The target was a gene transfer agent family protein from Agrobacterium.

Target sequence: MTIKSQFDGAEREFKIDPKHVAMFEGVLGRSLFAVLKEFTAGQWRFNDLALVLSFSLYGPTADLRRIDDMARSASRLGMPYSGIFPYSPHPAVIKHLQDEGHGNYADLAAAILSEAIFRGATPNGEA

Starting nanobody binder (both chains numbered sequentially, not by an antibody scheme): EVQLVESGGGVVQPGGSLRLSCVASRITFSRLIMAWYRQTPGNQRDWLATIYARGRTDYADSVKGRFTVSRDNAKNTVYLQMNSLRPEDTALYYCRDLIFGYWGQGTLVTVSS

Structure prediction before any mutation:
């Protein structure tokens, strides 16, 4: 399920595709759950907020996919990748956060992370 | 375990109003992000509105201007005020906690001419 919100003048859909979770954890430098805990504790960072919004709106770049493929291949050979997962927050997201007061969106980022981690698990299950 | 219970559904005429309630139990409600959805038979649940922990609200284009979400943290309750109701608003209405992902059982709203 996606998280929907008005953002940057339009109704937008926010989703971290389940198959991109490990890749995005590489971008963040720690688990999605660790980042979620920081958000719910009020200890979030601007760059993490911008990354969560950007990645959930626009997904990975070609460069990030290429590095992630290399990192997975290295891991299968017992050679953990220690380099950078290249991904910058989208300029439109940065501008919107700067214009509108970035703290106003920390709860949205928390909802996006929670949806990605739990995949919308409910008593009713998925449809 | 969180329990969410919707109420306030019923039958109304087009142009009428209805106020839905969702009561949350067994959690620190003031930190929750609460949302309303609706579902018609054979379709996915459609997002309608969100109220964030700090009170910011957000609406789907289809209901903006007609629906208002609000919360009363002392009563662990979120509300959906629905005005200018149309026959296409007929659906099962759900509240949801966006942090833990719990759903209520739904309350039926029927708008009949």
């Amino acid at each position: 399920m996606t998280i929907k919100s008005q953002f940057d003048g339009a109704e937008r859909e926010f989703k971290i595709d389940p198959k991109h979770v490990a890749m995005f954890e590489g971008v963040l430098g720690r688990s999605l759950f660790a980042v979620l805990k920081e958000f719910t504790a009020g200890q979030w960072r601007f760059n993490d907020l911008a990354l969560v919004l950007s990645f959930s709106l626009y997904g990975p770049t070609a460069d990030l996919r290429r590095i992630d493929d290399m990192a997975r291949s290295a891991s299968r050979l017992g050679m953990p990748y220690s380099g950078i997962f290249p991904y910058s927050p989208h300029p439109a997201v940065i501008k919107h956060l700067q214009d509108e007061g970035h703290g106003n969106y920390a709860d949205l980022a928390a909802a996006i992370l929670s949806e990605a981690i739990f995949r919308g698990a409910t008593p009713n299950g998925e449809a | 375990e969180v329990q969410l219970v919707e109420s306030g559904g019923g039958v109304v005429q087009p142009g009428g109003s209805l106020r839905l309630s969702c009561v949350a139990s067994r959690i620190t409600f003031s930190r929750l992000i609460m949302a309303w959805y609706r579902q018609t038979p054979g379709n996915q649940r459609d997002w309608l509105a969100t109220i964030y922990a700090r009170g910011r609200t957000d609406y789907a284009d289809s209901v903006k201007g007609r629906f208002t979400v609000s919360r009363d943290n002392a009563k662990n309750t979120v509300y959906l005020q629905m005005n200018s109701l149309r026959p296409e608003d007929t659906a099962l209405y759900y509240c949801r906690d966006l942090i833990f992902g719990y759903w209520g059982q739904g309350t039926l709203v029927t708008v009949s001419s």

All structures here were predicted, and each verdict on binding came from scoring the modelled interface rather than from measurement.

## Design 1

The CDR3 substitution p.Leu98Tyr scored below the starting nanobody, which remained the running best. Leucine had rested against target Ile3 and Ala111. Tyrosine kept that packing and added a hydrogen bond from its backbone to target Ser114. The aromatic ring may have suited this nonpolar patch less well, but the contacts alone did not explain the decline.

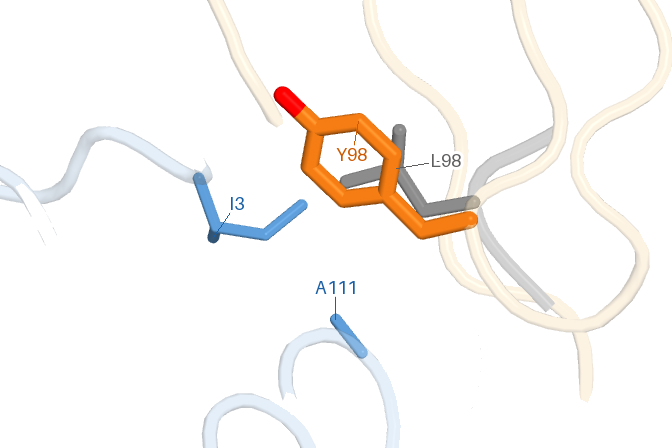
Binder p.Leu98Tyr beside target Ile3 and Ala111, with the old side chain in gray, the new one in orange and target residues in blue. These views use one predicted model apiece and draw its polar contacts as dashes; the description keeps to bonds found in a majority of the models.

## Design 2

Together, p.Ile33Val/p.Asp58Tyr were expected to reduce affinity sharply and were dropped. Ile33 in CDR1 had packed against target Asp107. Asp58 in CDR2 had lain against target Ser5 and Gln6, hydrogen bonding to the serine and to the glutamine backbone. The new complex could not be modelled reliably, and the effect of shortening residue 33 could not be separated from that of enlarging residue 58.

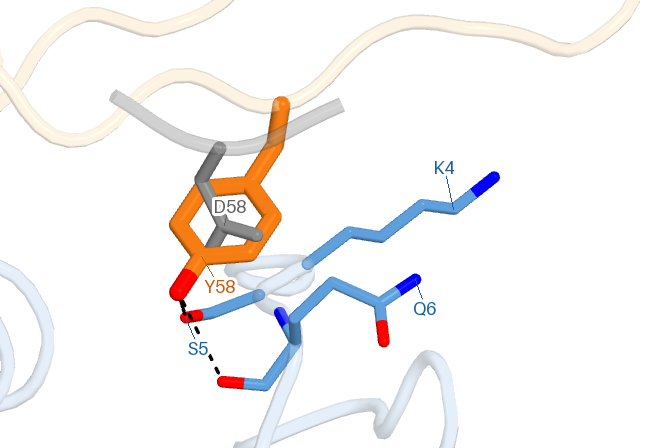
Binder p.Asp58Tyr with target Lys4, Ser5 and Gln6.

## Design 3

On its own, p.Asp58Thr scored far below the running best. Aspartate's hydrogen bonds along the target strand at Ser5 and Gln6 gave way to an uncertain docking. Threonine is small and polar too, so those properties were evidently insufficient. The strand probably called for the reach and hydrogen-bond-accepting geometry of the carboxylate.

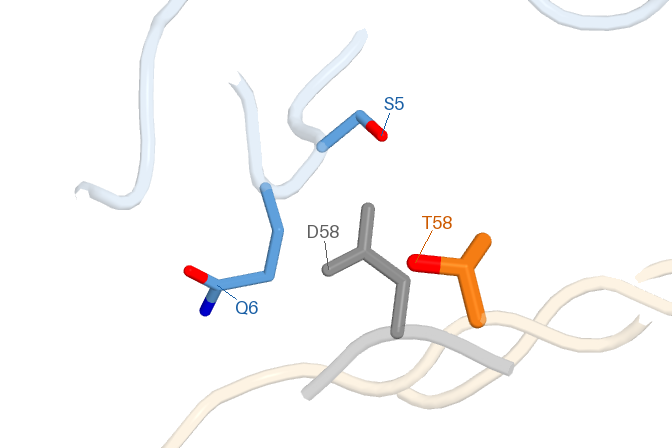
Binder p.Asp58Thr with target Ser5 and Gln6.

## Design 4

In CDR2, p.Arg56Leu was computed to be strongly unfavorable. Arginine had hydrogen bonded to the backbone of target Asn104 and leaned on target Tyr105, whereas leucine yielded no dependable binding arrangement. Leucine is shorter and its side chain cannot donate a hydrogen bond, either of which could have mattered at this helix. The starting sequence was kept.

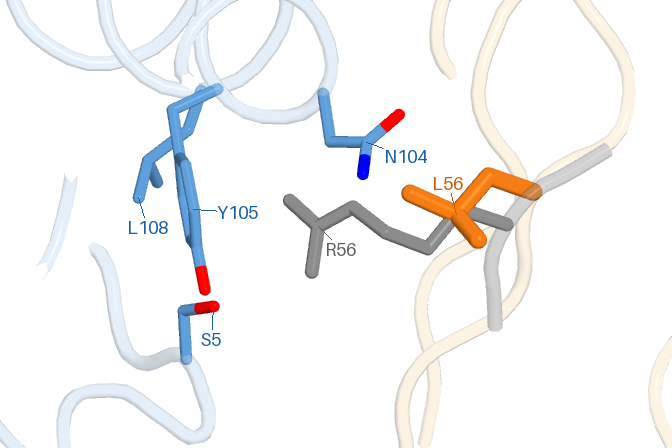
Binder p.Arg56Leu near target Ser5, Asn104, Tyr105 and Leu108.

## Design 5

The CDR2 substitution p.Ala53Thr was expected to enhance affinity and became the running best. Alanine had bonded to target Asp107 through its backbone. Threonine preserved that hydrogen bond and added one from its side chain, so a small hydroxyl donor appeared to complement the carboxylate. Elsewhere, binder framework residue Arg45 gained a salt bridge to target Glu126, which may also have contributed.

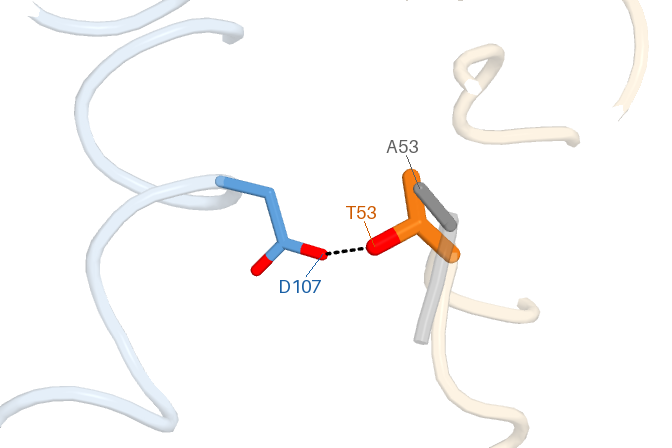
Binder p.Ala53Thr beside target Asp107.

## Design 6

With p.Asp58Lys, the design fell far below the running best in score. Aspartate had packed on target Ser5 and Gln6 and hydrogen bonded to Ser5, but the lysine variant could not be placed with confidence. A long, positive donor had replaced a short, negative acceptor. Like the threonine result, this suggested a specific need for the carboxylate, and Asp58 stayed.

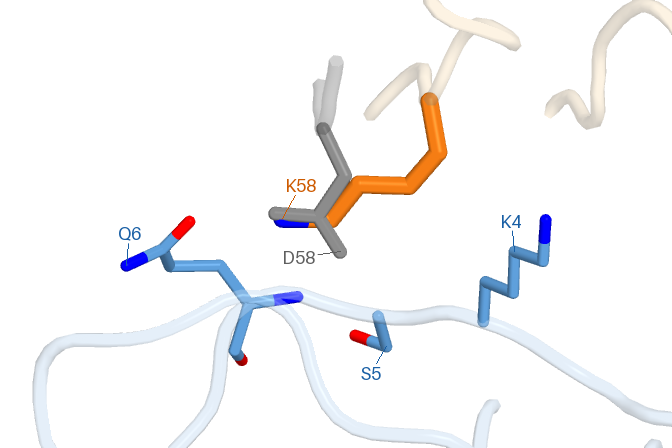
Binder p.Asp58Lys with target Lys4, Ser5 and Gln6.

## Design 7

Introducing p.Ile99Ser in CDR3 was computed to be unfavorable, so it was not retained. Isoleucine had covered target Ala110 while its backbone hydrogen bonded to target Ser114. Serine lost both interactions and only grazed target Ser114 and Phe118. Binder Ile33 picked up packing on target Ala111, apparently too little to compensate. Hydrophobic bulk at position 99 likely helped seat the loop on the helix.

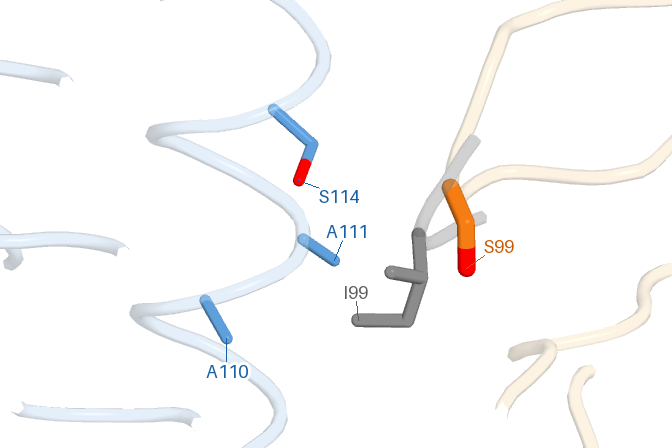
Binder p.Ile99Ser near target Ala110, Ala111 and Ser114.

## Design 8

The design carrying p.Tyr52His in CDR2 scored above the running best and replaced it. Tyrosine had hydrogen bonded to target Ser5 and packed on target Asp107 and Leu108, while histidine kept only the Asp107 packing. Binder Arg56 gained packing on target Asn104, and binder Arg45 lost its salt bridge. The smaller polar ring may have suited the nearby carboxylate or let CDR2 settle better, despite making less contact itself.

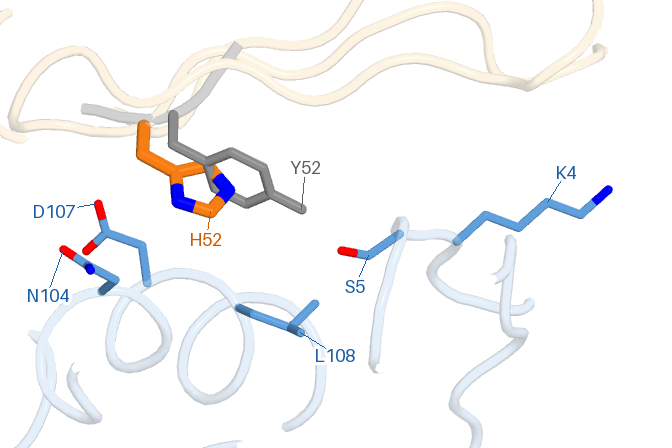
Binder p.Tyr52His among target Lys4, Ser5, Asn104, Asp107 and Leu108.

## Design 9

The pair p.Arg31Tyr/p.Gly101Arg was expected to reduce affinity and was set aside. In CDR1, tyrosine gave up arginine's hydrogen bond to the backbone of target Thr40. In CDR3, glycine had only brushed target Ala121. Its replacement packed on target Ser114, Phe118 and Thr122, formed a salt bridge with Glu115, and hydrogen bonded to the backbones of Phe118 and Ala121. Binder Tyr102 and Trp103 also reached target Pro123 and Asn124, respectively. This broader contact did not account for the decline, and neither substitution could be singled out.

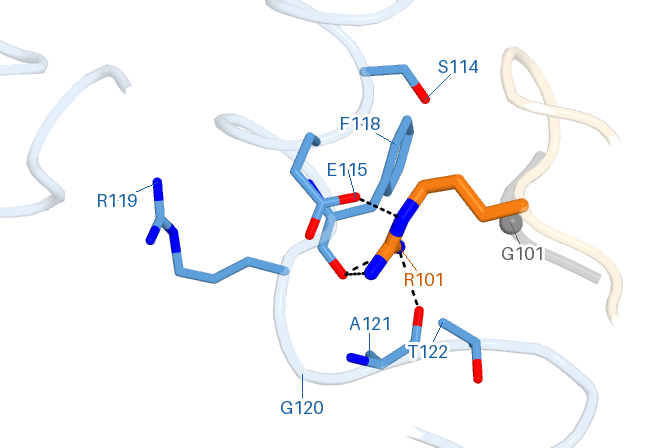
Binder p.Gly101Arg with target Ser114, Glu115 and the stretch from Phe118 to Thr122.

## Design 10

Combining p.Leu32Ala/p.Phe100Thr was computed to be favorable, and both were carried forward in the new running best. Residue 32 in CDR1 had no persistent target contact in either form, and residue 100 in CDR3 only skimmed target Ser114 before and after. Elsewhere, binder Arg45 regained its salt bridge with target Glu126, and binder Tyr102 packed on target Pro123. Trimming these bulky side chains may have helped indirectly through loop shape, although their separate contributions were unknown.

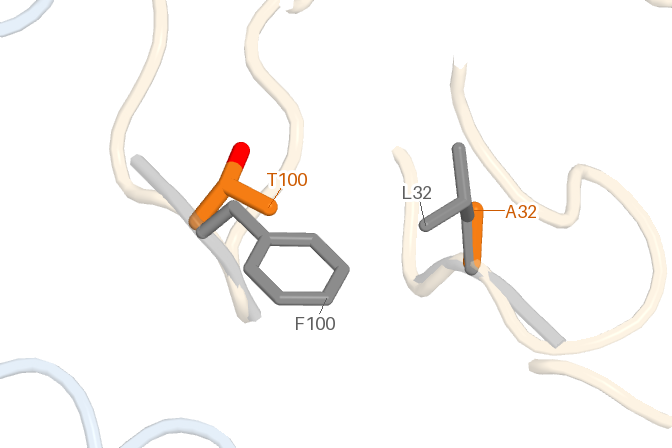
Binder p.Leu32Ala/p.Phe100Thr, with no target residue near enough to be drawn.

## Design 11

A large reduction in affinity was expected from p.Arg56Asn, which was discarded. Arginine now packed on target Asn104 and Tyr105 and hydrogen bonded to Tyr105. Asparagine made only glancing contact with Asn104, and the binder's Arg45 salt bridge disappeared. Taken with the leucine result, this suggested that the position needed arginine's length, perhaps along with its charge.

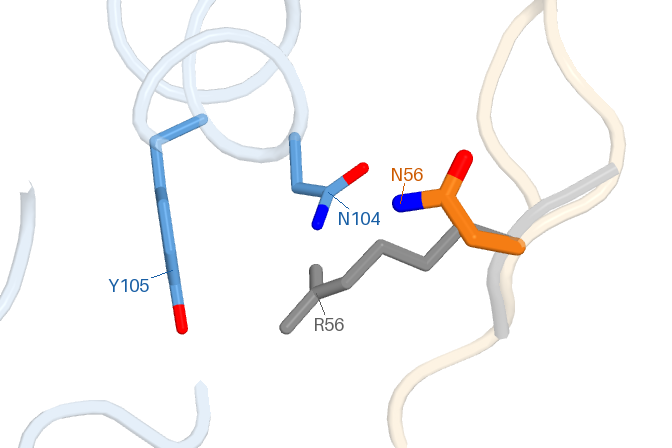
Binder p.Arg56Asn beside target Asn104 and Tyr105.

## Design 12

The substitution p.Thr53Asn scored far below the running best, so threonine stayed. Asparagine retained the backbone and side-chain hydrogen bonds to target Asp107 but lost threonine's packing against it. Binder Arg56 no longer packed on target Asn104. Target Glu126 lost its salt bridge with binder Arg45 and lay near the like-charged binder Glu1. The longer side chain may have shifted the nanobody, in which case fit mattered as much as hydrogen bonding.

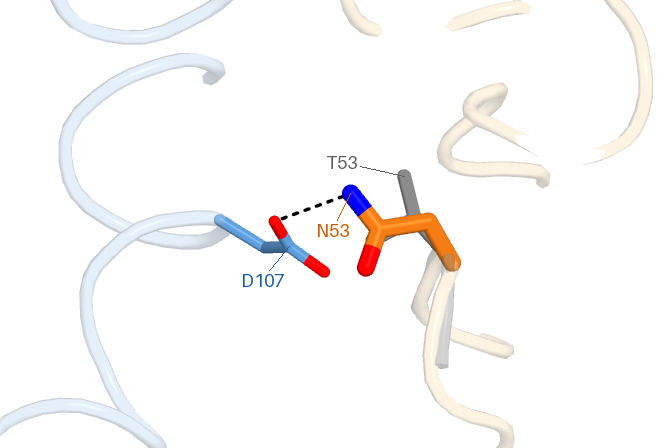
Binder p.Thr53Asn beside target Asp107.

## Design 13

In CDR1, p.Arg31Gln was computed to be roughly neutral and was not adopted. Arginine's hydrogen bond to the backbone of target Thr40 vanished, and glutamine found no lasting partner. That bond therefore seemed dispensable, and its loss alone was unlikely to explain design 9.

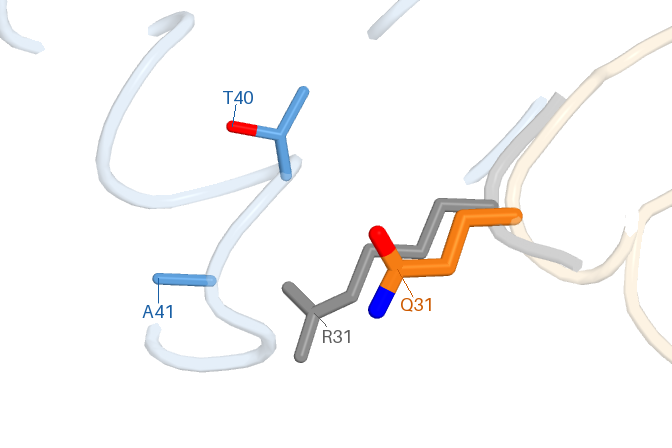
Binder p.Arg31Gln near target Thr40 and Ala41.

## Design 14

The CDR3 pair p.Gly101Gln/p.Tyr102Asp scored about level with the running best, which was kept. Where glycine had made no stable contact, glutamine hydrogen bonded to target Ser114 and packed on target Ser114, Glu115, Phe118 and Gly120. Aspartate lost tyrosine's packing on target Pro123, and binder Arg56 lost its packing on target Asn104. Gains and losses may have cancelled, or each may have mattered little.

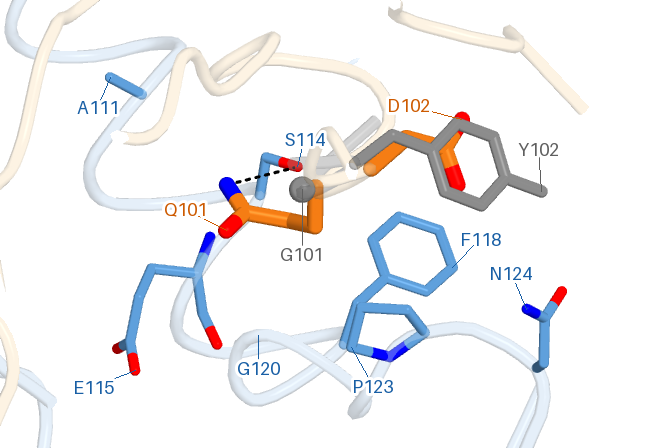
Binder p.Gly101Gln/p.Tyr102Asp near target Ala111, Ser114, Glu115, Phe118, Gly120, Pro123 and Asn124.

## Design 15

For p.Arg54Phe in CDR2, the computed effect was strongly unfavorable, and arginine was retained. It had only lightly touched target Asp107, and phenylalanine made no consistent contact, so direct contacts did not explain the size of the drop. Positive charge near that aspartate may have helped at a distance, or an exposed ring may have disturbed the loop.

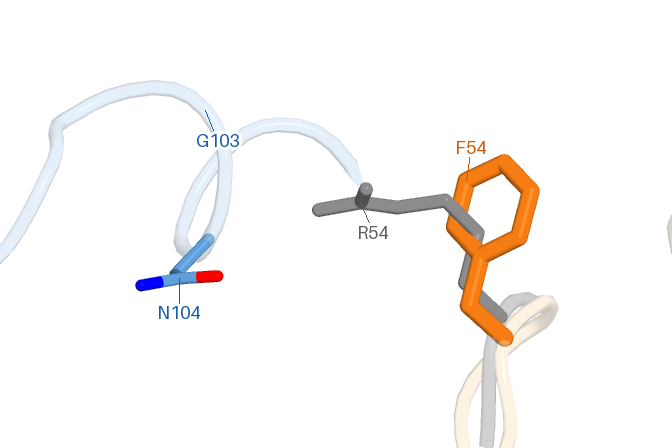
Binder p.Arg54Phe near target Gly103 and Asn104.

## Design 16

Affinity was expected to stay about the same with p.Gly101Leu, leaving the running best unchanged. Unlike glycine, leucine packed on target Glu115 and Phe118, although the binder's Arg45 salt bridge was lost. Arginine, glutamine and leucine had each added contacts from this position without yielding a better design, which suggested that filling the space offered little.

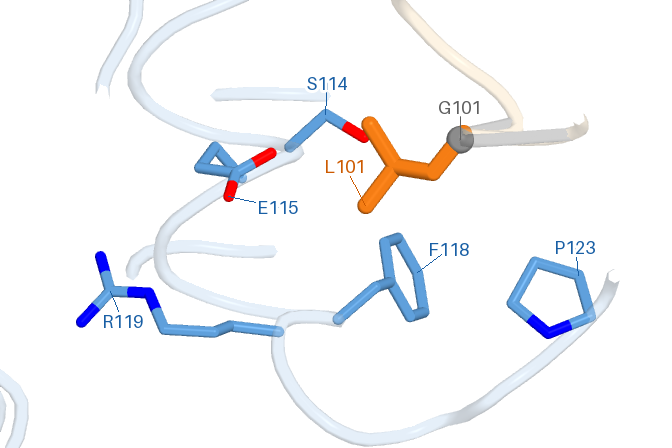
Binder p.Gly101Leu near target Ser114, Glu115, Phe118, Arg119 and Pro123.

## Design 17

The p.Thr53Tyr design scored far below the running best and was dropped. Threonine had packed on and hydrogen bonded to target Asp107, whereas tyrosine left the docking unresolved. Its hydroxyl sits at the end of a large ring, probably too far out to play the same role. The series of alanine, threonine, asparagine and tyrosine pointed to a site with little spare room.

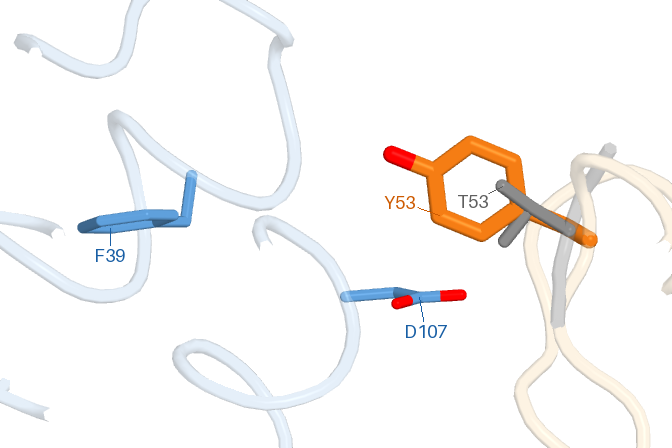
Binder p.Thr53Tyr with target Phe39 and Asp107.

## Design 18

The reversion p.His52Tyr was computed to be unfavorable, so histidine remained. Tyrosine kept the packing on target Asp107 and extended it to Leu108. However, binder Arg56 lost its packing on target Asn104, as did binder Tyr102 on target Pro123. This mirrored design 8 and supported the idea that the smaller ring let neighboring residues fit better.

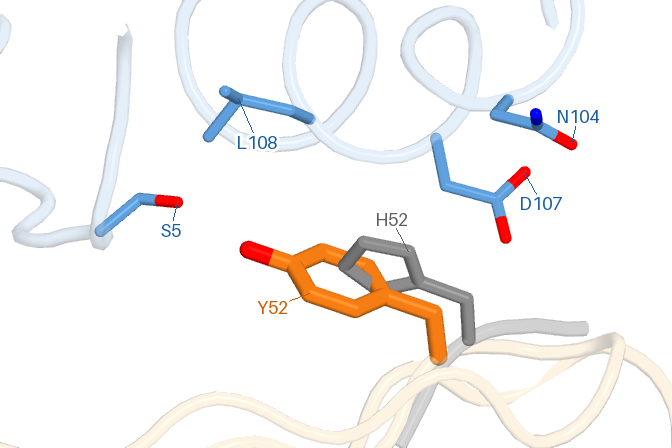
Binder p.His52Tyr among target Ser5, Asn104, Asp107 and Leu108.

## Design 19

In CDR2, p.Tyr59Phe scored on a par with the running best and was not carried forward. Both residues hydrogen bonded to target Gln6 through their backbone, which likely explained why removing the side-chain hydroxyl made little difference.

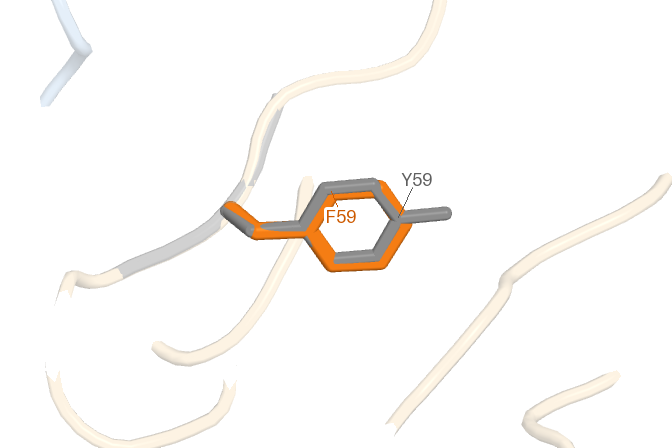
Binder p.Tyr59Phe, with no target residue within drawing range.

## Overall best design

Design 10 was the best overall. It carried p.Leu32Ala/p.Tyr52His/p.Ala53Thr/p.Phe100Thr, scored far above the starting nanobody and had a confidently predicted interface.

Final sequence: EVQLVESGGGVVQPGGSLRLSCVASRITFSRAIMAWYRQTPGNQRDWLATIHTRGRTDYADSVKGRFTVSRDNAKNTVYLQMNSLRPEDTALYYCRDLITGYWGQGTLVTVSS

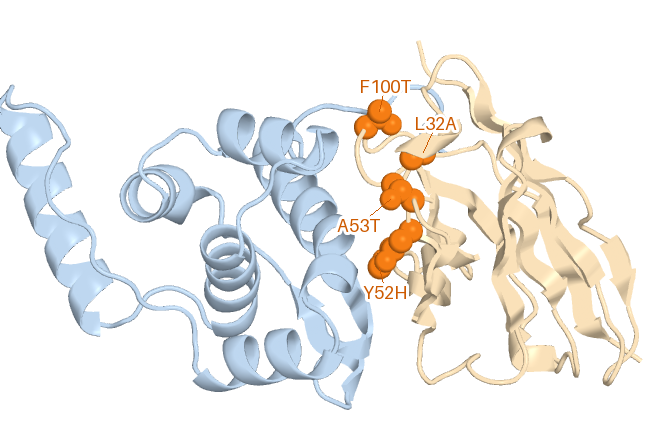
The whole final complex, with the target in pale blue, the binder in pale orange and side chains that differed from the start as orange spheres.

## What the predictions favored

The binder's CDR2 was the most demanding region. The predictions favored Asp58 as an acceptor along the target strand at Ser5 and Gln6, and the long Arg56 against target Asn104 and Tyr105. Around target Asp107, they favored a compact hydroxyl-bearing Thr53, the modest ring of His52 and the positive Arg54.

In the binder's CDR3, the predictions favored aliphatic Leu98 and Ile99 over target Ala111 and Ala110. Smaller side chains at binder positions 32 and 100 helped as a pair. Other modelled contacts were never tested in isolation, including binder Ile33 with target Asp107, Arg96 with target Glu115, and the framework residues Trp47 and Asp61 with the target's N-terminal strands.

The changes to avoid were replacing binder Asp58, shortening Arg56, enlarging Thr53, putting an aromatic ring at position 54 or 98, and making position 99 small and polar. Binder positions 31, 59 and 101 tolerated some substitutions without gain, and extra contacts alone did not reliably improve predicted affinity.